The target is a nitroreductase family deazaflavin-dependent oxidoreductase from Nocardia, and the binder is an 84-residue minibinder.

Target sequence: MPRRLIARFNRVVTNPIVRVTAGKLPPYTVIHHSGRRSGRMFDTPVFGSYRDGVLLVPLFYGERTDWVRNLLAAGGGLATYRRRTHELVTPQVIDATRATEFPFPASIYTRLVPVLVADVIER

Starting design: MTRLERKLKSLLEKLKKAKSLSPEKYEIAKEMVDGFISSGDYTDDDFMMVVLMLNYPYDEVVEDDPDLKDMEEDFEEIFDELMA

Predicted complex (target, then binder):
Amino acid sequence: MPRRLIARFNRVVTNPIVRVTAGKLPPYTVIHHSGRRSGRMFDTPVFGSYRDGVLLVPLFYGERTDWVRNLLAAGGGLATYRRRTHELVTPQVIDATRATEFPFPASIYTRLVPVLVADVIER
Amino acid sequence: MTRLERKLKSLLEKLKKAKSLSPEKYEIAKEMVDGFISSGDYTDDDFMMVVLMLNYPYDEVVEDDPDLKDMEEDFEEIFDELMA
Repeated sequence: MPRRLIARFNRVVTNPIVRVTAGKLPPYTVIHHSGRRSGRMFDTPVFGSYRDGVLLVPLFYGERTDWVRNLLAAGGGLATYRRRTHELVTPQVIDATRATEFPFPASIYTRLVPVLVADVIER
Repeated sequence: MTRLERKLKSLLEKLKKAKSLSPEKYEIAKEMVDGFISSGDYTDDDFMMVVLMLNYPYDEVVEDDPDLKDMEEDFEEIFDELMA
């Protein structure tokens, strides 16, 4: 786990001014997801990569985090990247056993950590 | 080759020398870095993602190899440059 870069990331994203603008800053993506029990909306900054209509998010904190579980339970959510908000559909978590099903770079990333993959709907 | 790409290759070479890193994980890291640089079709966001992914095998070995200690500064310098 990249603890030192994760700690740097956490210091940047816990600043209130940065959290308000995180969805506007590269390489941050803000995942907007609904709580499974409360129905409340939550915003979680992550590092995401967009390629060919697909969002890739390496799961440095594992696949049991609330934002991942919420996205999977709802079958989607929203993501804000570079000041644009997109709809996410068909979220799935992939791991190394499925690496050959995906093109580079997802095929390599998932050999190191699980990766959230979701289709991005243009608005 | 850009300055950031040279730093990324330098990080990879430091990982190659790590005593405790499995050959399999090194080969994954090498394939990732080489594939990304040779593609010529990547953004700063893609580059940052590769840097973050390299931190993963680095974190496994850094406590046992003092020669890798300055990689921390390399990672932070790259991160700061991309966030500027």

The structures and every effect on binding described here are outputs of a prediction model, not laboratory measurements.

What happens when the starting design takes the substitution Glu63Tyr? Residue 63 sits on the binder's third helix, where the glutamate has no steady contact with the target. Tyrosine trades a negative charge for a large aromatic ring.

Result: The modelled interface deteriorates, and the starting design remains the running best. Tyr63 now packs against the target's Asn15, but the whole binder shifts in its modelled pose, and the binder's Asp45 loses its packing against the target's Tyr81. One added contact may simply not repay that disturbance.

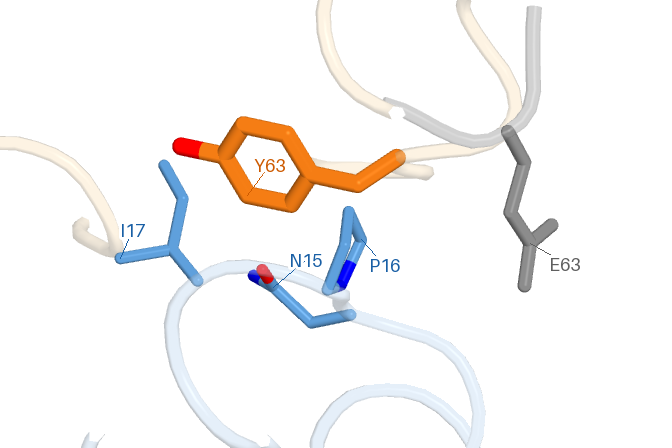
Close-up of Glu63Tyr near the target's Asn15, Pro16 and Ile17, with the old binder laid onto the new pose; the old side chain is gray, the new one orange and the target's residues blue. These views use one predicted model apiece and draw its polar contacts as dashes; the text follows the consensus of the predictions, so the two can differ.

Does the same tyrosine fare differently with a partner? This design, also built on the starting sequence, joins Glu63Tyr with Glu72Leu. Glu63 has no steady contact, while Glu72, on the fourth helix, packs against the target's Arg4 and forms a salt bridge with it.

Result: Predicted binding is greatly reduced, so the starting design still leads. Tyr63 packs against Arg19 of the target and Leu72 against Pro16 and Val20, in a shifted pose. Binder residues Met48 and Asp45 both lose their packing on Pro27, though Met48 picks up Leu25. Leucine cannot replace the salt bridge to Arg4, which may contribute to the drop, but the two substitutions came together and their shares can't be separated.

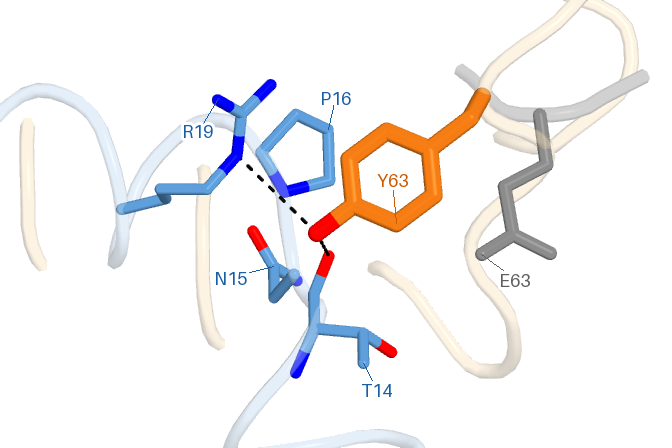
Close-up of Glu63Tyr in the design that also carries Glu72Leu, with the target's Thr14, Asn15, Pro16 and Arg19 and the old binder laid onto the new pose.

Can one nonpolar side chain stand in for another of the same size? Ile28Leu tests this on the second helix of the starting design, where Ile28 packs against the target's Arg111 and Leu112.

Result: The modelled interface deteriorates badly, and the running best is unchanged. Leu28 keeps both contacts and even adds Ile108. Elsewhere, the binder's Met32 loses its packing on Tyr109, and Asp46 its hydrogen bond to Ser49. Leucine branches at a different point from isoleucine, which may unsettle the neighbouring packing, but the contacts don't account for so large a drop.

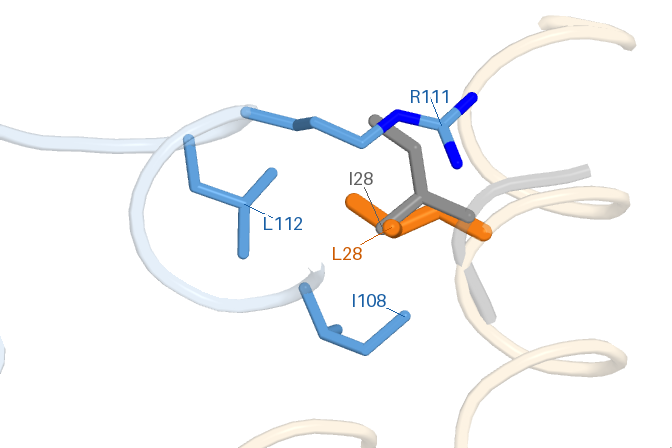
Close-up of Ile28Leu with the target's Ile108, Arg111 and Leu112, the old binder laid onto the new pose.

How much does the ring at position 56 matter? In the starting design, Tyr56 on the third helix packs against Met1, Pro2, Leu112 and Val113 of the target, a largely nonpolar group. Tyr56His keeps an aromatic ring, but a smaller and more polar one.

Result: Predicted binding is far weaker, and the starting design stays in front. His56 makes no steady contact with the target, and the pose shifts. The binder's Phe36, Glu72 and Phe79 are not equally affected: Phe36 gains Pro105 and Glu72 gains Pro16, while Asp45 loses Pro27 and its neighbour Asp46 loses the hydrogen bond to Ser49. Histidine probably offers too little nonpolar surface for this patch.

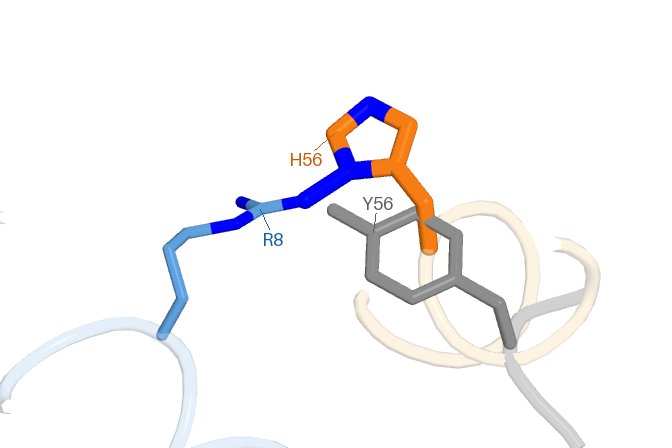
Close-up of Tyr56His with the target's Arg8, the old binder laid onto the new pose.

What if the second helix changes along with position 63? This design puts Phe36Leu and Glu63Tyr into the starting sequence. Phe36 packs against the target's Phe104; Glu63 has no steady contact.

Result: The modelled interface is much worse, and the substitutions are not kept. Leu36 still packs on Phe104 and adds Ile108, while Tyr63 packs on Asn15. The pose shifts, however, and the binder's Asp45 and Met48 both lose Pro27. The local contacts look sound, so they don't explain the result, and neither substitution can be singled out for blame.

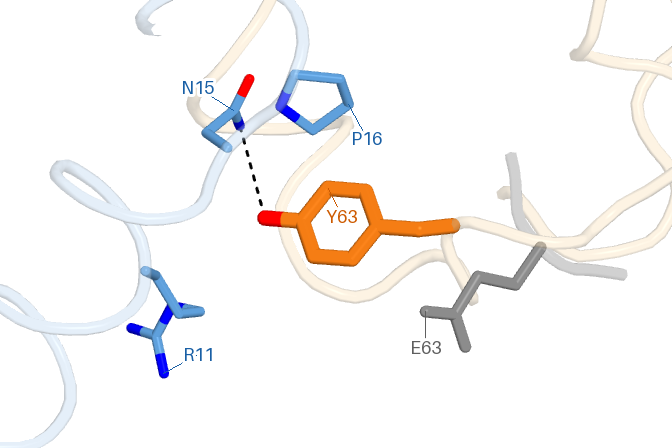
Close-up of Glu63Tyr in the design that also carries Phe36Leu, with the target's Arg11, Asn15 and Pro16 and the old binder laid onto the new pose.

And if Phe36Leu is paired with a change at position 57 instead? Here the starting design takes Phe36Leu and Pro57Met. Phe36 packs on the target's Phe104, and Pro57, on the third helix, has no steady contact.

Result: The modelled interface improves, and this design becomes the running best, so Leu36 and Met57 are carried forward. Leu36 keeps Phe104, and Met57 packs against Leu112. The shifted pose costs the binder's Asp41 its salt bridge and backbone hydrogen bond to Arg51, while Asp46 gains packing on Pro105. A long, nonpolar methionine plausibly suits Leu112, but the pair arrived together, so the gain belongs to both.

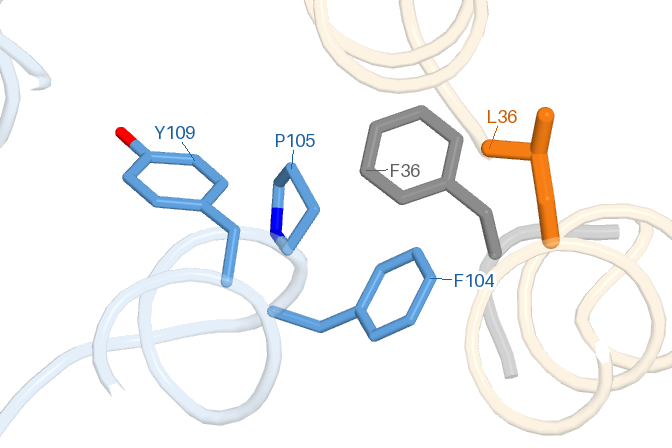
Close-up of Phe36Leu in the design that also carries Pro57Met, with the target's Phe104, Pro105 and Tyr109.

Could position 56 do without an aromatic ring altogether? In the new running best, Tyr56 packs against the target's Met1, Pro2, Phe60 and Val113. Tyr56Gln replaces it with a flexible, polar side chain.

Result: Predicted binding is severely reduced, and Tyr56 stays. The model finds no binding arrangement it can trust, so no new contacts can be read. The loss fits the idea that this nonpolar patch needs the tyrosine's broad ring, since glutamine is both smaller and more polar.

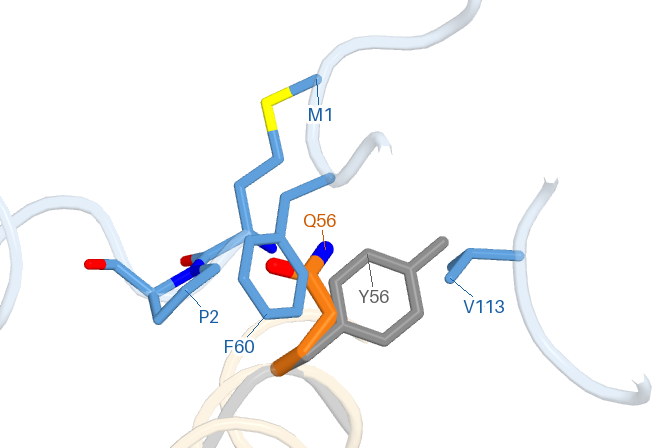
Close-up of Tyr56Gln with the target's Met1, Pro2, Phe60 and Val113, the variant laid onto the earlier design's pose.

Can a charge replace a nonpolar side chain near the binder's end? Met83, on the fourth helix of the running best, packs against the target's Val12 and Pro26, and its backbone hydrogen-bonds with the backbone of Gly23. The substitution is Met83Glu.

Result: Predicted binding is essentially unchanged, and the running best keeps Met83. Glu83 forms a salt bridge with Arg8 and a hydrogen bond with Tyr28. The binder's Glu76 also gains a salt bridge with Arg8, while Met53 loses Val113. The new polar contacts may roughly offset the nonpolar ones given up.

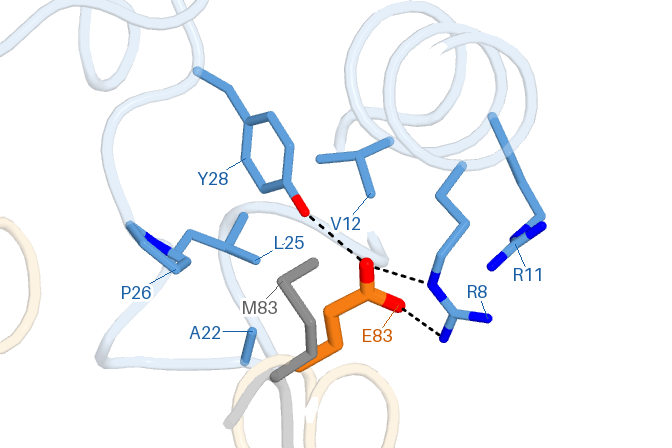
Close-up of Met83Glu with the target's Arg8, Arg11, Val12, Ala22, Leu25, Pro26 and Tyr28.

How much side chain does position 36 need? Leu36 in the running best packs against the target's Phe104. Leu36Ala trims it to a single methyl group.

Result: The modelled interface deteriorates, so Leu36 is retained. Ala36 has only a marginal contact with Phe104, and the binder's Asp46 loses its packing on Pro105. Alanine is probably too small to cover the phenylalanine ring.

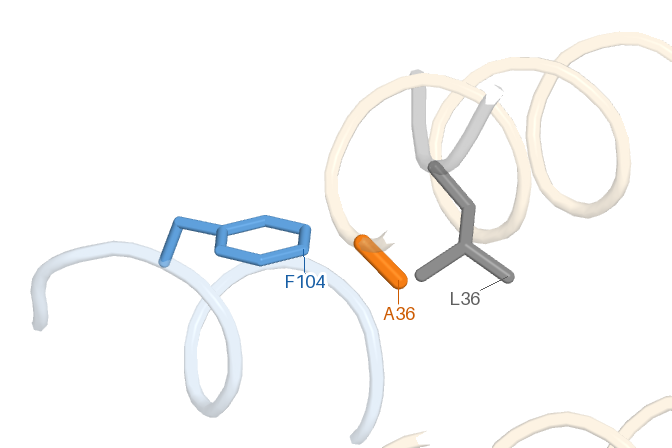
Close-up of Leu36Ala with the target's Phe104.

Does Glu63Tyr behave the same way on this background? The running best now has Leu36 and Met57, and its Glu63 still makes no steady contact with the target.

Result: Predicted binding is improved, and Tyr63 joins the running best. It packs against the target's Arg4, Ala7, Arg8 and Arg11, and its side chain hydrogen-bonds to the backbone of Arg8. The same substitution hurt the starting design, where it met Asn15 instead, so its value seems to depend on how the surrounding binder sits.

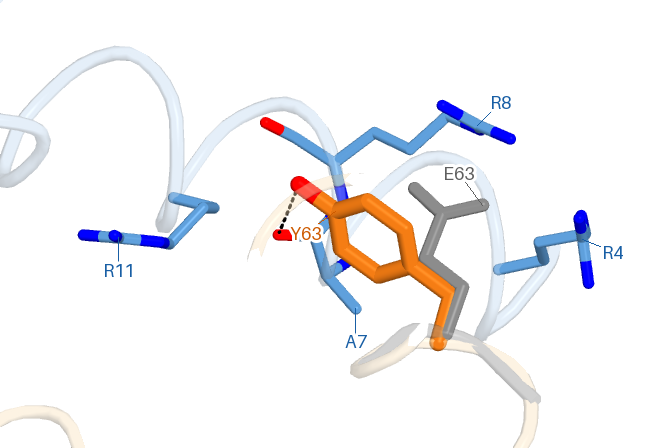
Close-up of Glu63Tyr with the target's Arg4, Ala7, Arg8 and Arg11, the old binder laid onto the new pose.

What do two nonpolar residues on different helices contribute? Met49, on the third helix, packs against the target's Phe47, Gly48, Ser49, Pro58 and Tyr109. Phe79, on the fourth, packs on Pro16. This design combines Met49Gln and Phe79Ile.

Result: The modelled interface is worse, and neither substitution is kept. Gln49 hydrogen-bonds with Ser49 and Tyr109 and still packs on Tyr109, but its other packing is gone. Ile79 has no steady contact, and the binder's Tyr63 loses Arg11. A polar glutamine may suit this mostly nonpolar pocket poorly, though the pairing leaves each residue's share unknown.

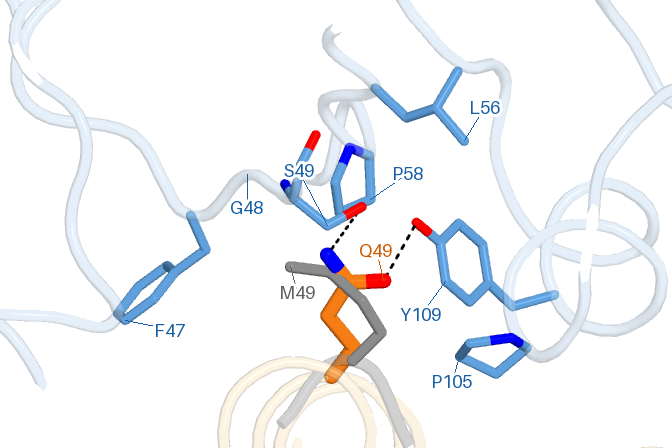
Close-up of Met49Gln in the design that also carries Phe79Ile, with the target's Phe47, Gly48, Ser49, Leu56, Pro58, Pro105 and Tyr109.

Is the tyrosine at position 63 really needed? In the running best it packs on Arg4, Ala7, Arg8 and Arg11 and hydrogen-bonds to the backbone of Arg8. Tyr63Ile removes both the ring and the hydroxyl.

Result: Predicted binding hardly moves, and the running best keeps its tyrosine. Ile63 makes no steady contact with the target, so all those interactions vanish at no clear cost. The contacts alone therefore can't explain why tyrosine improved on glutamate here.

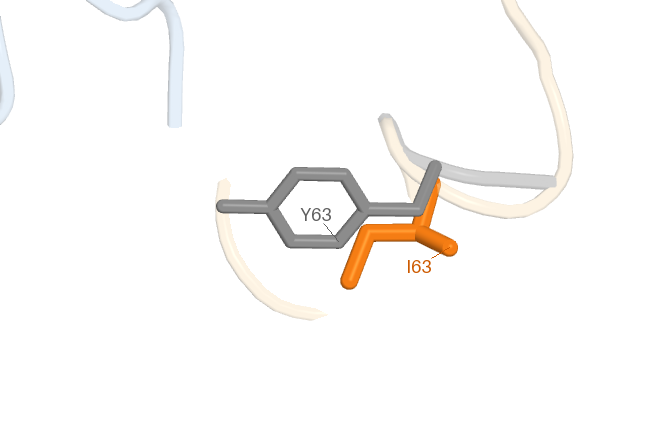
Close-up of Tyr63Ile with the old binder laid onto the new pose; no target residue is close enough to be drawn.

Would more negative charge help beside the target's arginines? Asn55Glu and Tyr58Glu are made together on the third helix. Asn55 hydrogen-bonds with Arg11 and packs on Pro16, while Tyr58 packs on Arg11.

Result: The modelled interface deteriorates sharply, and both substitutions are dropped. Each glutamate does find a partner: Glu55 forms a salt bridge with Arg8, and Glu58 one with Arg4. But the pose shifts, the binder's Asp59 loses its salt bridge with Arg11, and Tyr63 loses Ala7 and Arg11. The added charges may upset pairings already in place, with no way to divide the effect between them.

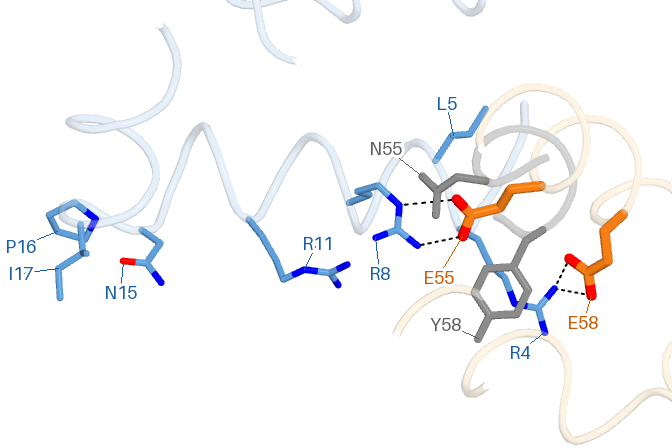
Close-up of Asn55Glu and Tyr58Glu with the target's Arg4, Leu5, Arg8, Arg11, Asn15, Pro16 and Ile17.

Can position 72 trade its charge for nonpolar bulk? In the running best, Glu72 on the fourth helix forms a salt bridge with the target's Arg11. The substitution is Glu72Met.

Result: Predicted binding is reduced, and Glu72 remains. Met72 packs against Asn10 and Arg11, but it is uncharged and cannot form the salt bridge, a likely reason for the loss. The binder's Asp45 also loses its salt bridge with Arg82.

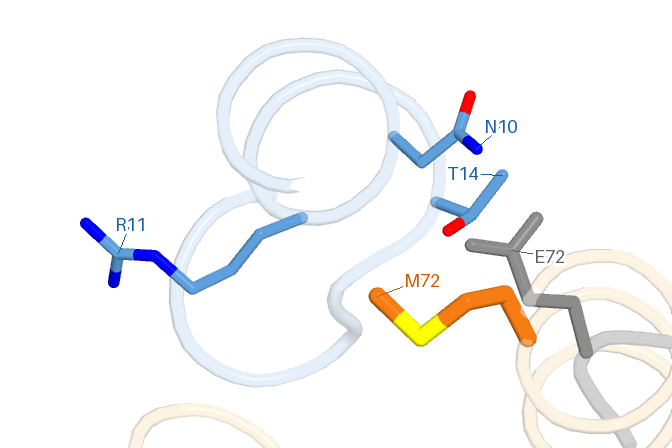
Close-up of Glu72Met with the target's Asn10, Arg11 and Thr14.

Is charge enough at position 31, or does length count too? Glu31, on the second helix, packs on the target's Ile108 and forms a salt bridge with Arg111. Glu31Asp keeps the charge on a shorter side chain.

Result: The modelled interface becomes far worse, and the running best stands. Asp31 retains the salt bridge but loses Ile108, perhaps because it is shorter. The pose shifts, and other binder residues lose contacts: Leu36 with Phe104, Asp46 with Pro105, and Asp59 its salt bridge with Arg11.

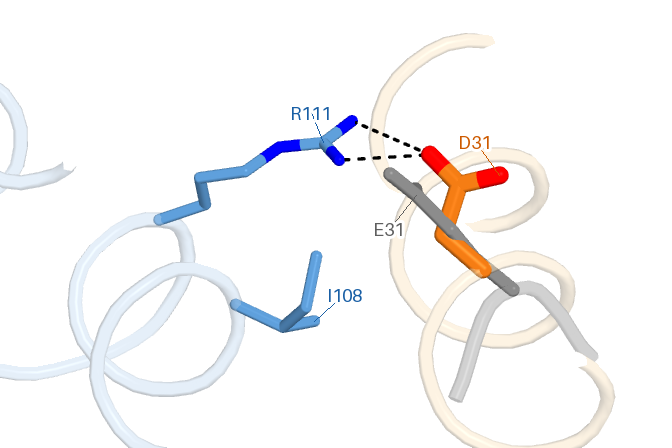
Close-up of Glu31Asp with the target's Ile108 and Arg111.

Could a nonpolar residue serve at position 45? Asp45, on the third helix of the running best, hydrogen-bonds with the target's Tyr28 and Tyr81, forms a salt bridge with Arg82, and packs on Tyr28, Ser49 and Tyr81. The substitution is Asp45Met.

Result: Predicted binding falls steeply, and Asp45 is kept. Met45 packs on Pro26 and Pro27 instead, in a shifted pose, and the binder's Leu36 loses Phe104. Methionine has no charge to offer Arg82, which probably accounts for part of the loss.

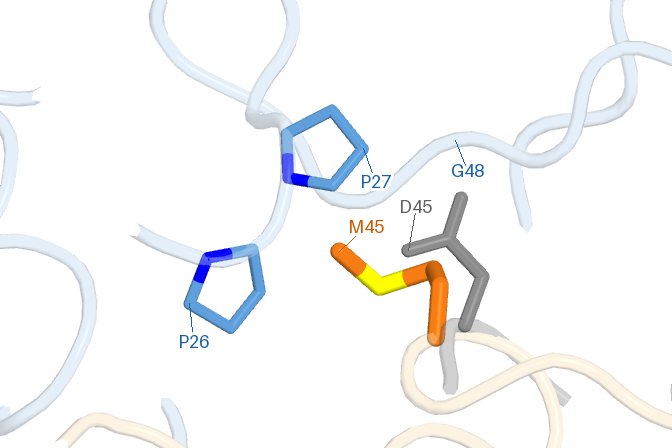
Close-up of Asp45Met with the target's Pro26, Pro27 and Gly48, the old binder laid onto the new pose.

The overall best is the starting design with Phe36Leu, Pro57Met and Glu63Tyr. Its predicted binding is far better than the start's, and the model is confident in its interface.

Final design: MTRLERKLKSLLEKLKKAKSLSPEKYEIAKEMVDGLISSGDYTDDDFMMVVLMLNYMYDEVVYDDPDLKDMEEDFEEIFDELMA

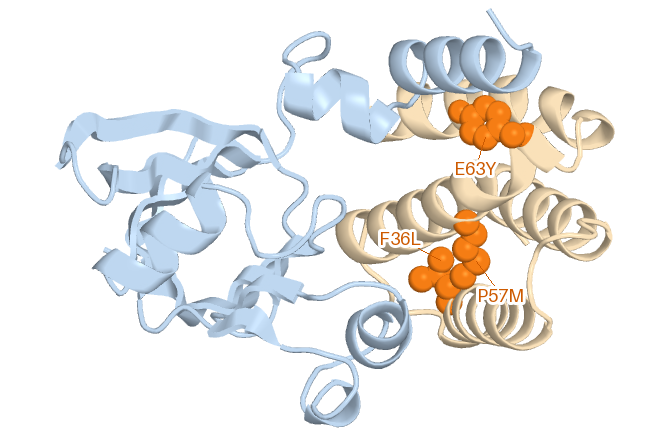
The whole final complex, with the target in pale blue, the binder in pale orange and the side chains that differ from the start as orange spheres.

What the predictions favor is a nonpolar core ringed by well-placed acids. On the third helix, Tyr56 should stay: neither histidine nor glutamine replaces it against the target's nonpolar patch. Met49 and Met53 cover Pro58 and Tyr109, and a polar residue at 49 looks risky, though it was tried only alongside a change at 79. On the second helix, position 36 needs more than alanine to cover Phe104, and Ile28 is better left alone, even against leucine.

The target's arginines call for acids at particular places. Asp45 pairs with Arg82, Glu72 with Arg11, and Glu31 with Arg111, where aspartate is a poor substitute despite its charge. Nonpolar replacements at 45 and 72 are best avoided, but so is scattering extra acids: the glutamates at 55 and 58, tested only together, formed salt bridges and still did badly.

Some positions remain open. Met57 came in with Leu36, so its own worth is unproven. Position 63 depends on its background and accepts tyrosine or isoleucine about equally in the final design, while position 83 tolerates methionine or glutamate. A new contact, then, is no guarantee of a better design; it also matters what the rest of the interface gives up.